# Designing a minibinder against Immunity protein 21

The target is Immunity protein 21 from Raineyella.

Target sequence: MDVPDEDMPPTPDDDLLALVAAVLSRAQDREAAAVVSDGDERYEVAVAPGDRWVVQASSTEWIGTGDSVVSYETQLAAGARQRTEEFPPGWYHPALALLWPHLLPVWGRLGDEYRPARIIDGLNGPAGIVCEALDAPVVGGESLGPWAHVLLNDDLRITLVELEQRTWTLLDIHE

Starting binder sequence: SDEERKKIFSEILLEYAPYDVISGFRQLYSYLKAEGDEEGIELLREVFKEVYKEVQRERRRRR

Predicted complex (target, then binder):
């Protein structure tokens, strides 16, 4: 076999893939509400079965109805909500990804930017997943990055995602 | 049998696999969870691992 090792991406191990399956299984098809931050803004987020969701930032609200997405701005003087944008089919607000992990582009699917690479070990079991860019150069069996990080609590809920120099943090959750 | 169930799960996930094995996994998980089929969920987890690895190996071979 003459293919150089540096040209072949590593095969993910079974422990990593079991963790990925567990993370993707959590809270699927259940109602939840959360507060999420991207470092600049706080978002109030709610999700429900049937691909229904709401994201609220300062004066902007995005609503997914299962079939379509609309946004609203509140006019201060009138208090009326005013529809502001049209969205392509399948669009989701980025703040949803902490509640719906399948929305993250880190799972190695066609079209994703990253794949899971390693478990981050914690005191009480897995604490996260390091993800490597799909097109990253590999030298000596090591990816040169860039990387994304998915941090987990003890119940395997995502509490932080670091992706493309932006950090999303779960500040509170009720489900 | 367990082997027949795994084969069916594998075939379903492979129909999704070049584009979205995650979607296939989530749909099967949701169905099995609603049925209360914990044995099926464990089999699905095993199949997911094998299908995911095979998709990654196939992408390497096509370079």
């Amino acid at each position: 076999m003459d293919v150089p090792d540096e040209d072949m991406p590593p095969t993910p191990d079974d422990d990593l893939l079991a963790l990925v399956a567990a993370v993707l299984s959590r809270a699927q098809d259940r109602e939840a509400a959360a507060v999420v931050s991207d470092g600049d803004e706080r978002y109030e987020v709610a999700v429900a079965p049937g691909d229904r969701w709401v994201v609220q930032a300062s004066s902007t609200e995005w609503i997914g109805t299962g079939d379509s997405v609309v946004s609203y701005e509140t006019q201060l003087a009138a208090g009326a909500r005013q529809r502001t944008e049209e969205f392509p089919p399948g669009w989701y607000h980025p703040a949803l990804a902490l509640l719906w992990p399948h929305l993250l582009p880190v799972w190695g699917r066609l079209g994703d930017e990253y794949r899971p690479a390693r478990i981050i070990d914690g005191l009480n079991g897995p604490a996260g997943i390091v993800c490597e860019a799909l097109d990253a150069p590999v030298v000596g069996g090591e990816s040169l990055g860039p990387w994304a990080h998915v941090l987990l609590n003890d119940d395997l809920r995502i509490t932080l995602v670091e992706l493309e120099q932006r950090t999303w943090t779960l500040l509170d959750i009720h489900e | 049998s367990d082997e027949e169930r795994k084969k069916i799960f594998s075939e379903i996930l492979l129909e999704y696999a070049p584009y979205d094995v995650i979607s296939g996994f989530r749909q099967l998980y949701s169905y099995l969870k609603a049925e209360g089929d914990e044995e099926g969920i464990e089999l699905l987890r095993e199949v997911f691992k094998e299908v995911y690895k095979e998709v990654q190996r196939e992408r390497r071979r096509r370079r």

All structures and binding outcomes here are computed rather than measured.

## Design 1: Tyr29Arg

Problem: The binder's Tyr29, in helix 2, rests against target Ser25. What happens with arginine there?

Solution: The modelled interaction gets far weaker, so the starting design stays. No reliable bound arrangement emerges, but a flexible, charged chain may be a poor substitute for the flat ring.

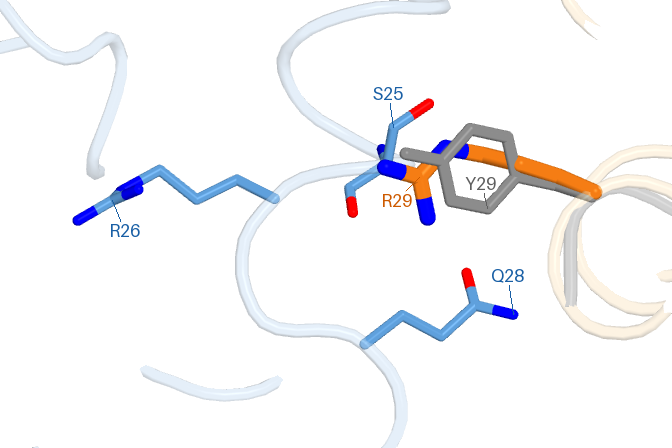
Tyr29Arg laid onto the earlier pose, with the old side chain gray, the new one orange and target Ser25, Arg26 and Gln28 blue. Dashes in these pictures mark polar contacts in a single prediction; the text counts only contacts that most of the models share.

## Design 2: Gln56Asp

Problem: Gln56, in binder helix 3, hydrogen-bonds to the backbone of target Gly108. How does a shorter, acidic residue fare?

Solution: The replacement is expected to help, giving the best design so far. Asp56 trades that bond for a salt bridge with target Arg115, and this charge pairing probably explains the gain.

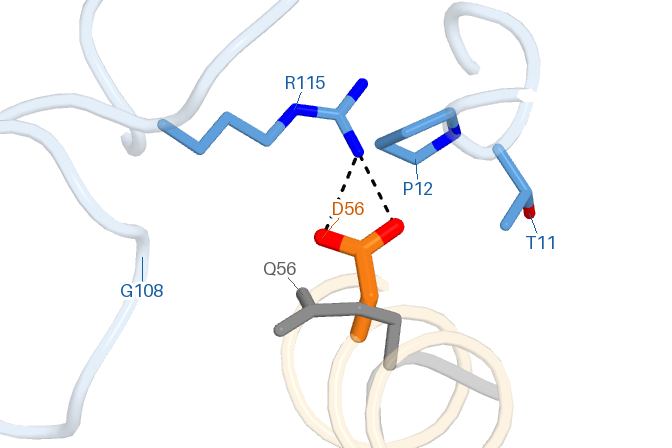
Gln56Asp with target Thr11, Pro12, Gly108 and Arg115.

## Design 3: Tyr29Ser + Lys53Gly + Arg61Lys

Problem: Binder Tyr29 lies against target Ser25 and Gln28. In helix 3, Lys53 touches target Thr11 and Leu17 and forms a salt bridge with Asp14, while binder Arg61 has no lasting contact. What do serine, glycine and lysine do in their places?

Solution: This is expected to be a much weaker binder and is set aside. Ser29 and Gly53 only graze the target, and the salt bridges from binder positions 53 and 56 disappear. Lost packing and glycine's tendency to loosen helices may both contribute.

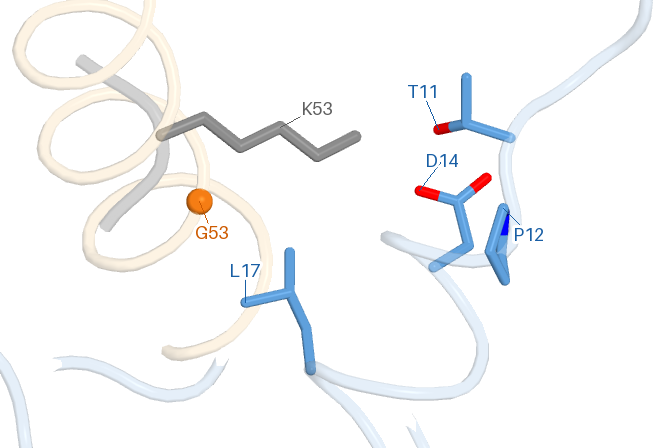
Lys53Gly with target Thr11, Pro12, Asp14 and Leu17.

## Design 4: Ile22Phe + Arg26Phe + Arg59Tyr

Problem: In binder helix 2, Ile22 meets target Leu24, Trp107 and Arg109, and Arg26 hydrogen-bonds to target Gln28 and His102. Arg59, in helix 3, bonds to the target's Gly108 backbone and touches Leu134. How do three aromatic rings compare?

Solution: Together they are expected to hurt greatly, and the set is dropped. The binder cannot be placed with confidence, so crowding and lost hydrogen bonds are only possible causes.

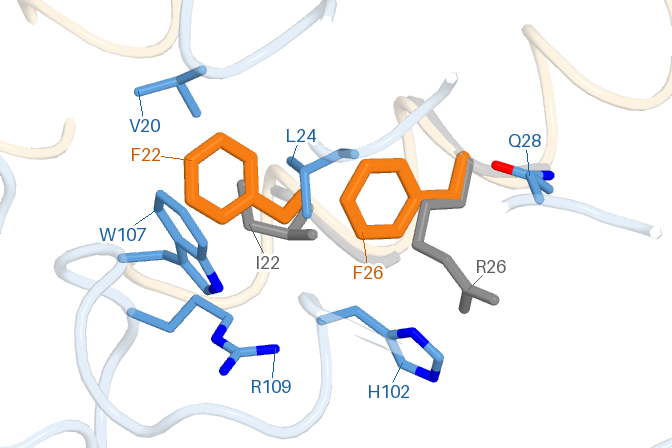
Ile22Phe + Arg26Phe laid onto the earlier pose, with target Leu24, Gln28, His102, Trp107 and Arg109.

## Design 5: Pro18Glu + Arg45Val + Arg59Tyr

Problem: Pro18, in binder helix 1, shares a backbone hydrogen bond with target Leu110. In helix 3, Arg45 brushes target Ser25, and Arg59 meets target Gly108 and Leu134. What follows from glutamate, valine and tyrosine here?

Solution: The modelled interaction gets stronger, and all three replacements carry forward. Val45 sits against target Ala21 and Tyr59 against target Leu110, while binder Glu18 makes no persistent contact. The new nonpolar packing plausibly outweighs the lost hydrogen bonds, though no single replacement can take the credit.

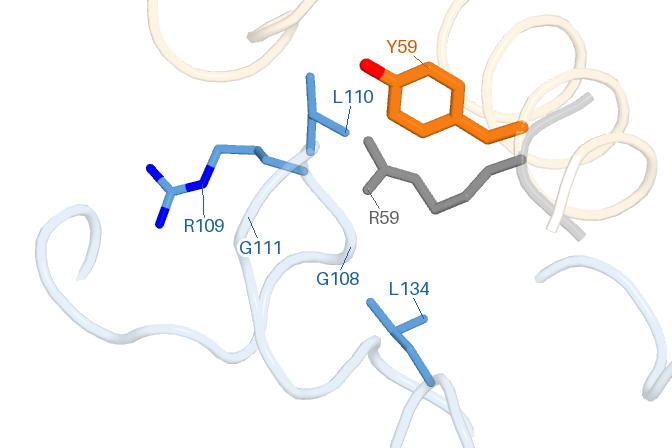
Arg59Tyr with target Gly108, Arg109, Leu110 and Leu134.

## Design 6: Ser30Pro + Val45Ile + Arg57Glu

Problem: Ser30, in binder helix 2, hydrogen-bonds to target Asp29. In helix 3, Val45 touches target Ala21, and Arg57 skims target Met8 and Thr11. What is the effect of proline, isoleucine and glutamate?

Solution: A weaker binder is expected, so none is kept. Ile45 still reaches target Ala21 and Glu57 remains peripheral, but Pro30 loses the hydrogen bond. Proline may also distort helix 2, although its effect is not isolated.

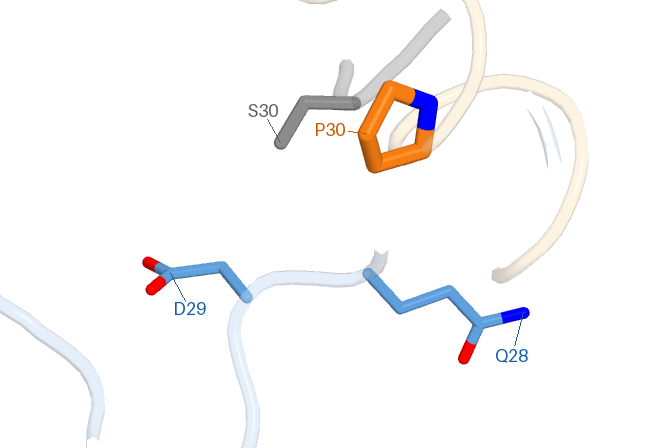
Ser30Pro with target Gln28 and Asp29.

## Design 7: Tyr19Glu + Arg26Asp + Lys49Pro

Problem: Binder Tyr19, in helix 1, grazes target Leu110, and Arg26 bonds to target Gln28 and His102. Lys49, in helix 3, lies along target Asp14, Leu17 and Ala18. How do two acids and a proline fare?

Solution: The modelled interaction becomes much weaker, and the best design so far stands. Asp26 keeps target Gln28 but loses His102, and Pro49 touches only target Leu17. Shorter reach and a proline within a helix are both plausible causes.

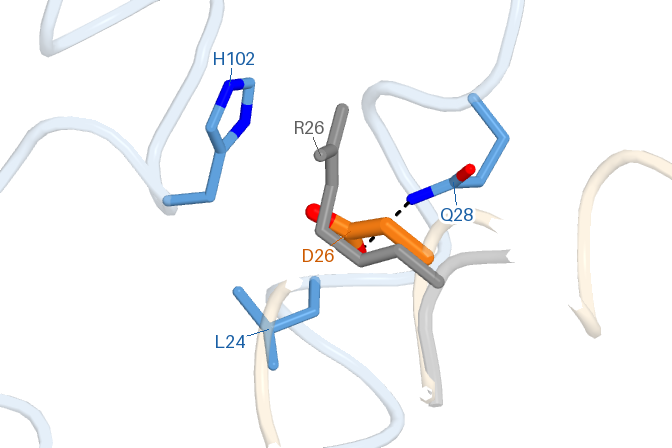
Arg26Asp with target Leu24, Gln28 and His102.

## Design 8: Ile22Phe

Problem: Binder Ile22 nestles among target Leu24, Trp107 and Arg109. What does phenylalanine do on its own?

Solution: It is expected to hurt, so isoleucine stays. Phe22 keeps those partners and adds target Val20, but binder Asp56 and Arg60 lose packing against target Arg115. The larger ring may shift the binder at the expense of distant contacts.

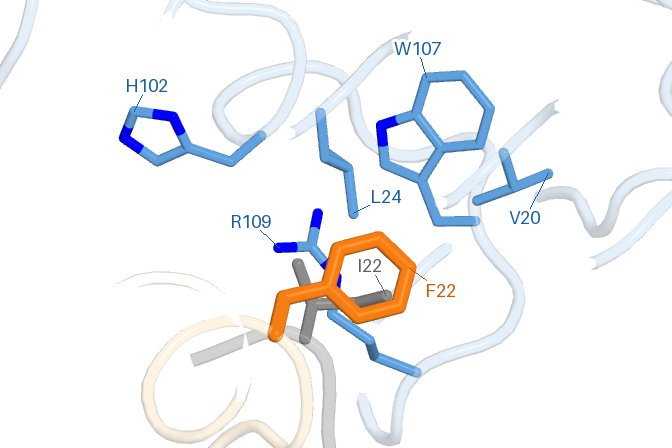
Ile22Phe with target Val20, Leu24, Trp107 and Arg109.

## Design 9: Phe48Arg

Problem: Phe48, in binder helix 3, covers target Val20 and Ala21. How does arginine compare?

Solution: This design is expected to be a far weaker binder and is discarded. It yields no dependable model of the complex, possibly because burying a charge against this nonpolar patch is costly.

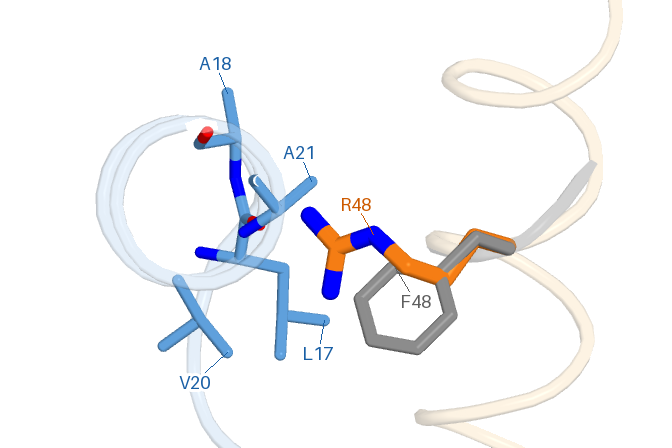
Phe48Arg laid onto the earlier pose, with target Leu17, Ala18, Val20 and Ala21.

## Design 10: Asp56Pro

Problem: Binder Asp56 hydrogen-bonds to target Thr11 and pairs with target Arg115. What happens with proline?

Solution: The replacement is expected to hurt badly, and aspartate remains. Pro56 makes only glancing contact with target Gly108 and Arg115. Losing both polar interactions probably matters, and proline, lacking a backbone amide hydrogen, may disrupt helix 3.

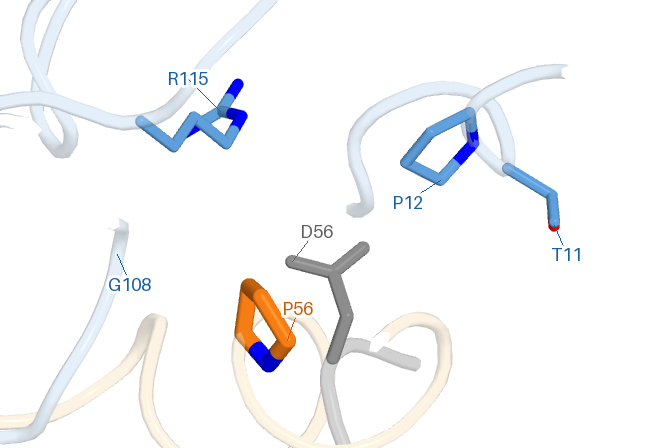
Asp56Pro with target Thr11, Pro12, Gly108 and Arg115.

## Design 11: Val21Ile

Problem: Val21, in binder helix 2, has no consistent contact with the target. What does one extra carbon do?

Solution: A stronger binder is expected, and this becomes the best design so far. Ile21 merely brushes target Arg109, so the contacts do not explain the gain. Isoleucine's greater preference for helices might contribute.

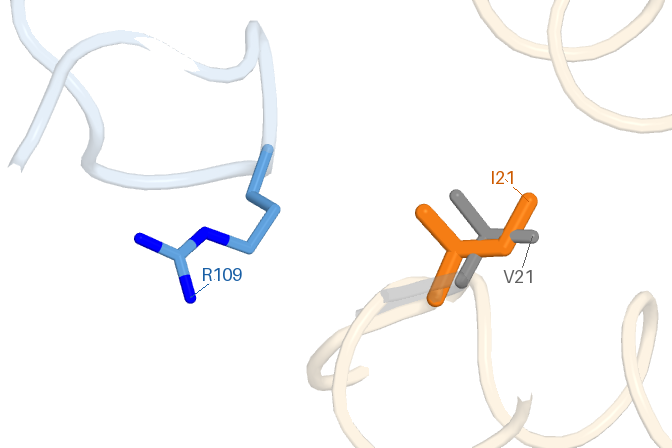
Val21Ile with target Arg109.

## Design 12: Val45Glu

Problem: Binder Val45 rests on target Ala21. How does glutamate fare there?

Solution: The modelled interaction weakens, so valine is retained. Glu45 scarcely reaches target Ala21 and Ser25. A charged group probably prefers water to alanine's methyl group, giving up a small hydrophobic contact.

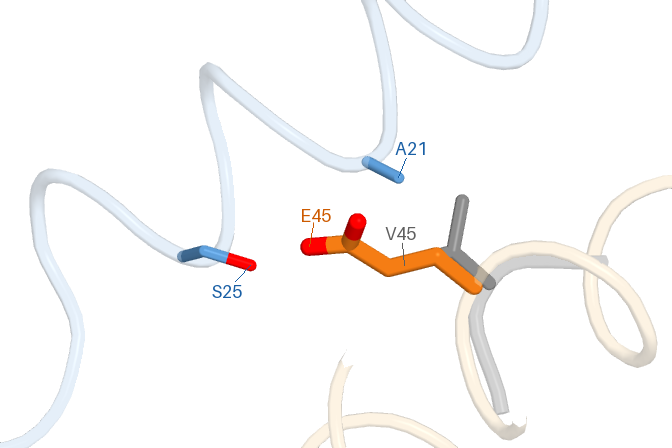
Val45Glu with target Ala21 and Ser25.

## Design 13: Asp20Gln + Phe25Ile + Ser30Arg

Problem: Asp20, in a binder loop, forms a salt bridge with target Arg109. In helix 2, Phe25 covers target Ala21 and Leu24, and Ser30 bonds to target Gln28 and Asp29. What do glutamine, isoleucine and arginine bring?

Solution: The combination is expected to hurt severely and is not kept. Its placement on the target is uncertain. The lost charge, the missing ring or the added bulk at position 30 could each be responsible.

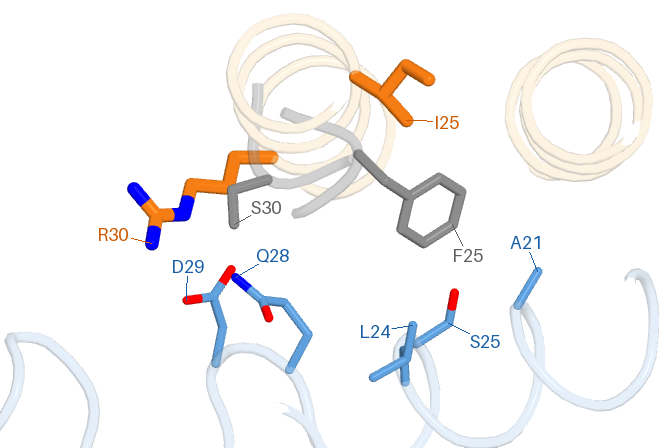
Ser30Arg + Phe25Ile laid onto the earlier pose, with target Ala21, Leu24, Gln28 and Asp29.

## Design 14: Arg57Thr

Problem: Binder Arg57 makes faint contact with target Thr11. What does threonine do?

Solution: Predicted binding is about the same, and arginine stays. Thr57 gains a hydrogen bond to target Thr11, which may simply replace one with water.

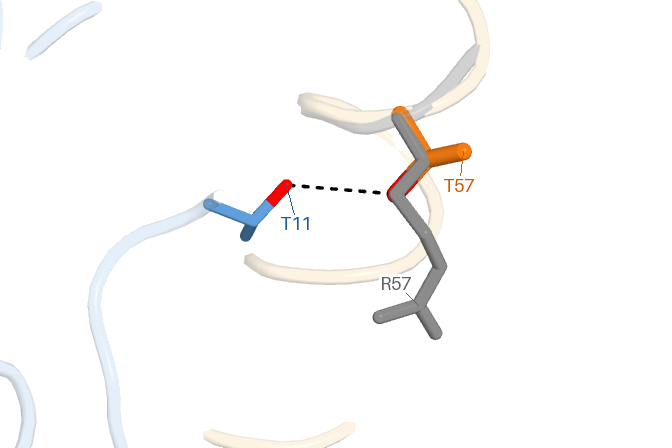
Arg57Thr with target Thr11.

## Design 15: Asp56Tyr

Problem: Binder Asp56 holds target Thr11 by a hydrogen bond and Arg115 by a salt bridge. How does tyrosine compare?

Solution: It is expected to make a weaker binder and is dropped. Tyr56 lies against target Thr11, Pro12 and Arg115 and hydrogen-bonds to that arginine. Glutamine, proline and tyrosine all trail aspartate, suggesting that negative charge matters more here than contact area.

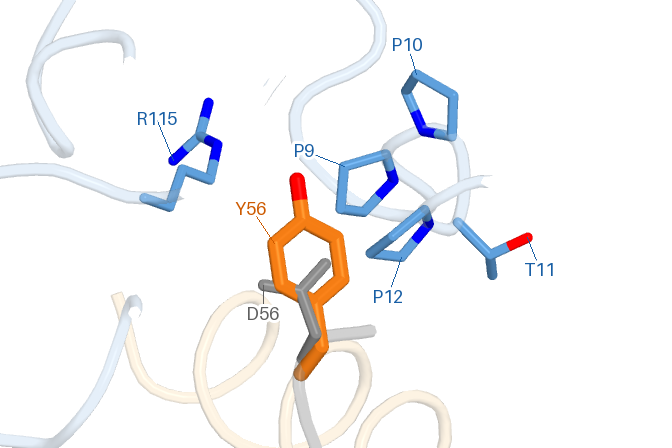
Asp56Tyr with target Thr11, Pro12 and Arg115.

## Design 16: Tyr59Val

Problem: Binder Tyr59 leans on target Leu110. What happens with the smaller valine?

Solution: The modelled interaction gets weaker, so tyrosine stays. Val59 touches target Arg109 and Leu110, and binder Arg62 and Arg63 gain contacts, while Asp56 loses packing against target Arg115. These contacts give no clear explanation, though valine may cover the leucine less well or suit the helix poorly.

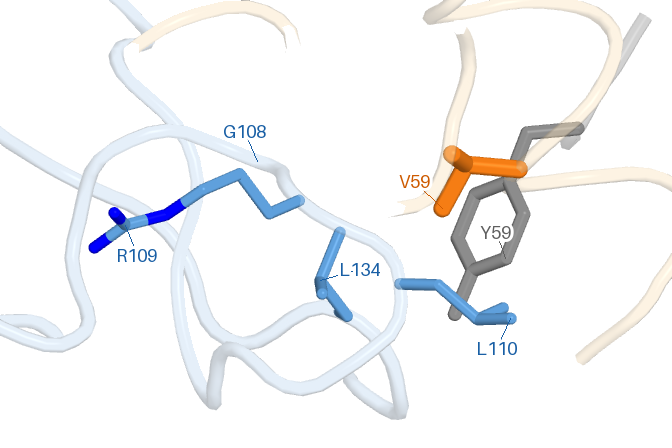
Tyr59Val with target Gly108, Arg109, Leu110 and Leu134.

## The final design

The best design overall carries Pro18Glu + Val21Ile + Arg45Val + Gln56Asp + Arg59Tyr and is expected to be a far stronger binder than the start.

Final binder sequence: SDEERKKIFSEILLEYAEYDIISGFRQLYSYLKAEGDEEGIELLVEVFKEVYKEVDREYRRRR

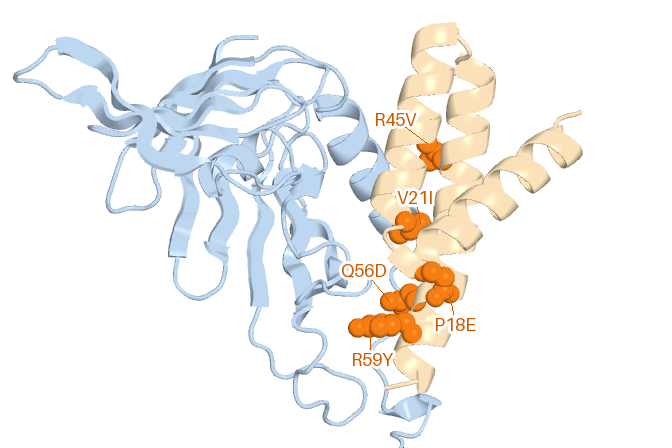
The final complex, with the target pale blue, the binder pale orange and side chains that differ from the start as orange spheres.

## What this target wants

The predictions favor a nonpolar face on binder helices 2 and 3. Ile22, Phe25, Val45, Phe48 and Tyr52 cover the target's Leu17, Val20, Ala21 and Leu24. Single replacements support aromatic rings at binder positions 29, 48 and 59, isoleucine at 21 and 22, and valine over glutamate at 45.

Around that face, they favor matched polar partners, most clearly Asp56 opposite target Arg115. The binder also pairs Asp20 with target Arg109, Lys53 with target Asp14, Arg26 with target Gln28 and His102, and Ser30 with target Gln28 and Asp29, though these positions are varied only in combination.

The predictions argue against charges facing the nonpolar patch, a bulky ring at position 22, and proline within the contacting helices. Extra contacts alone do not ensure stronger predicted binding.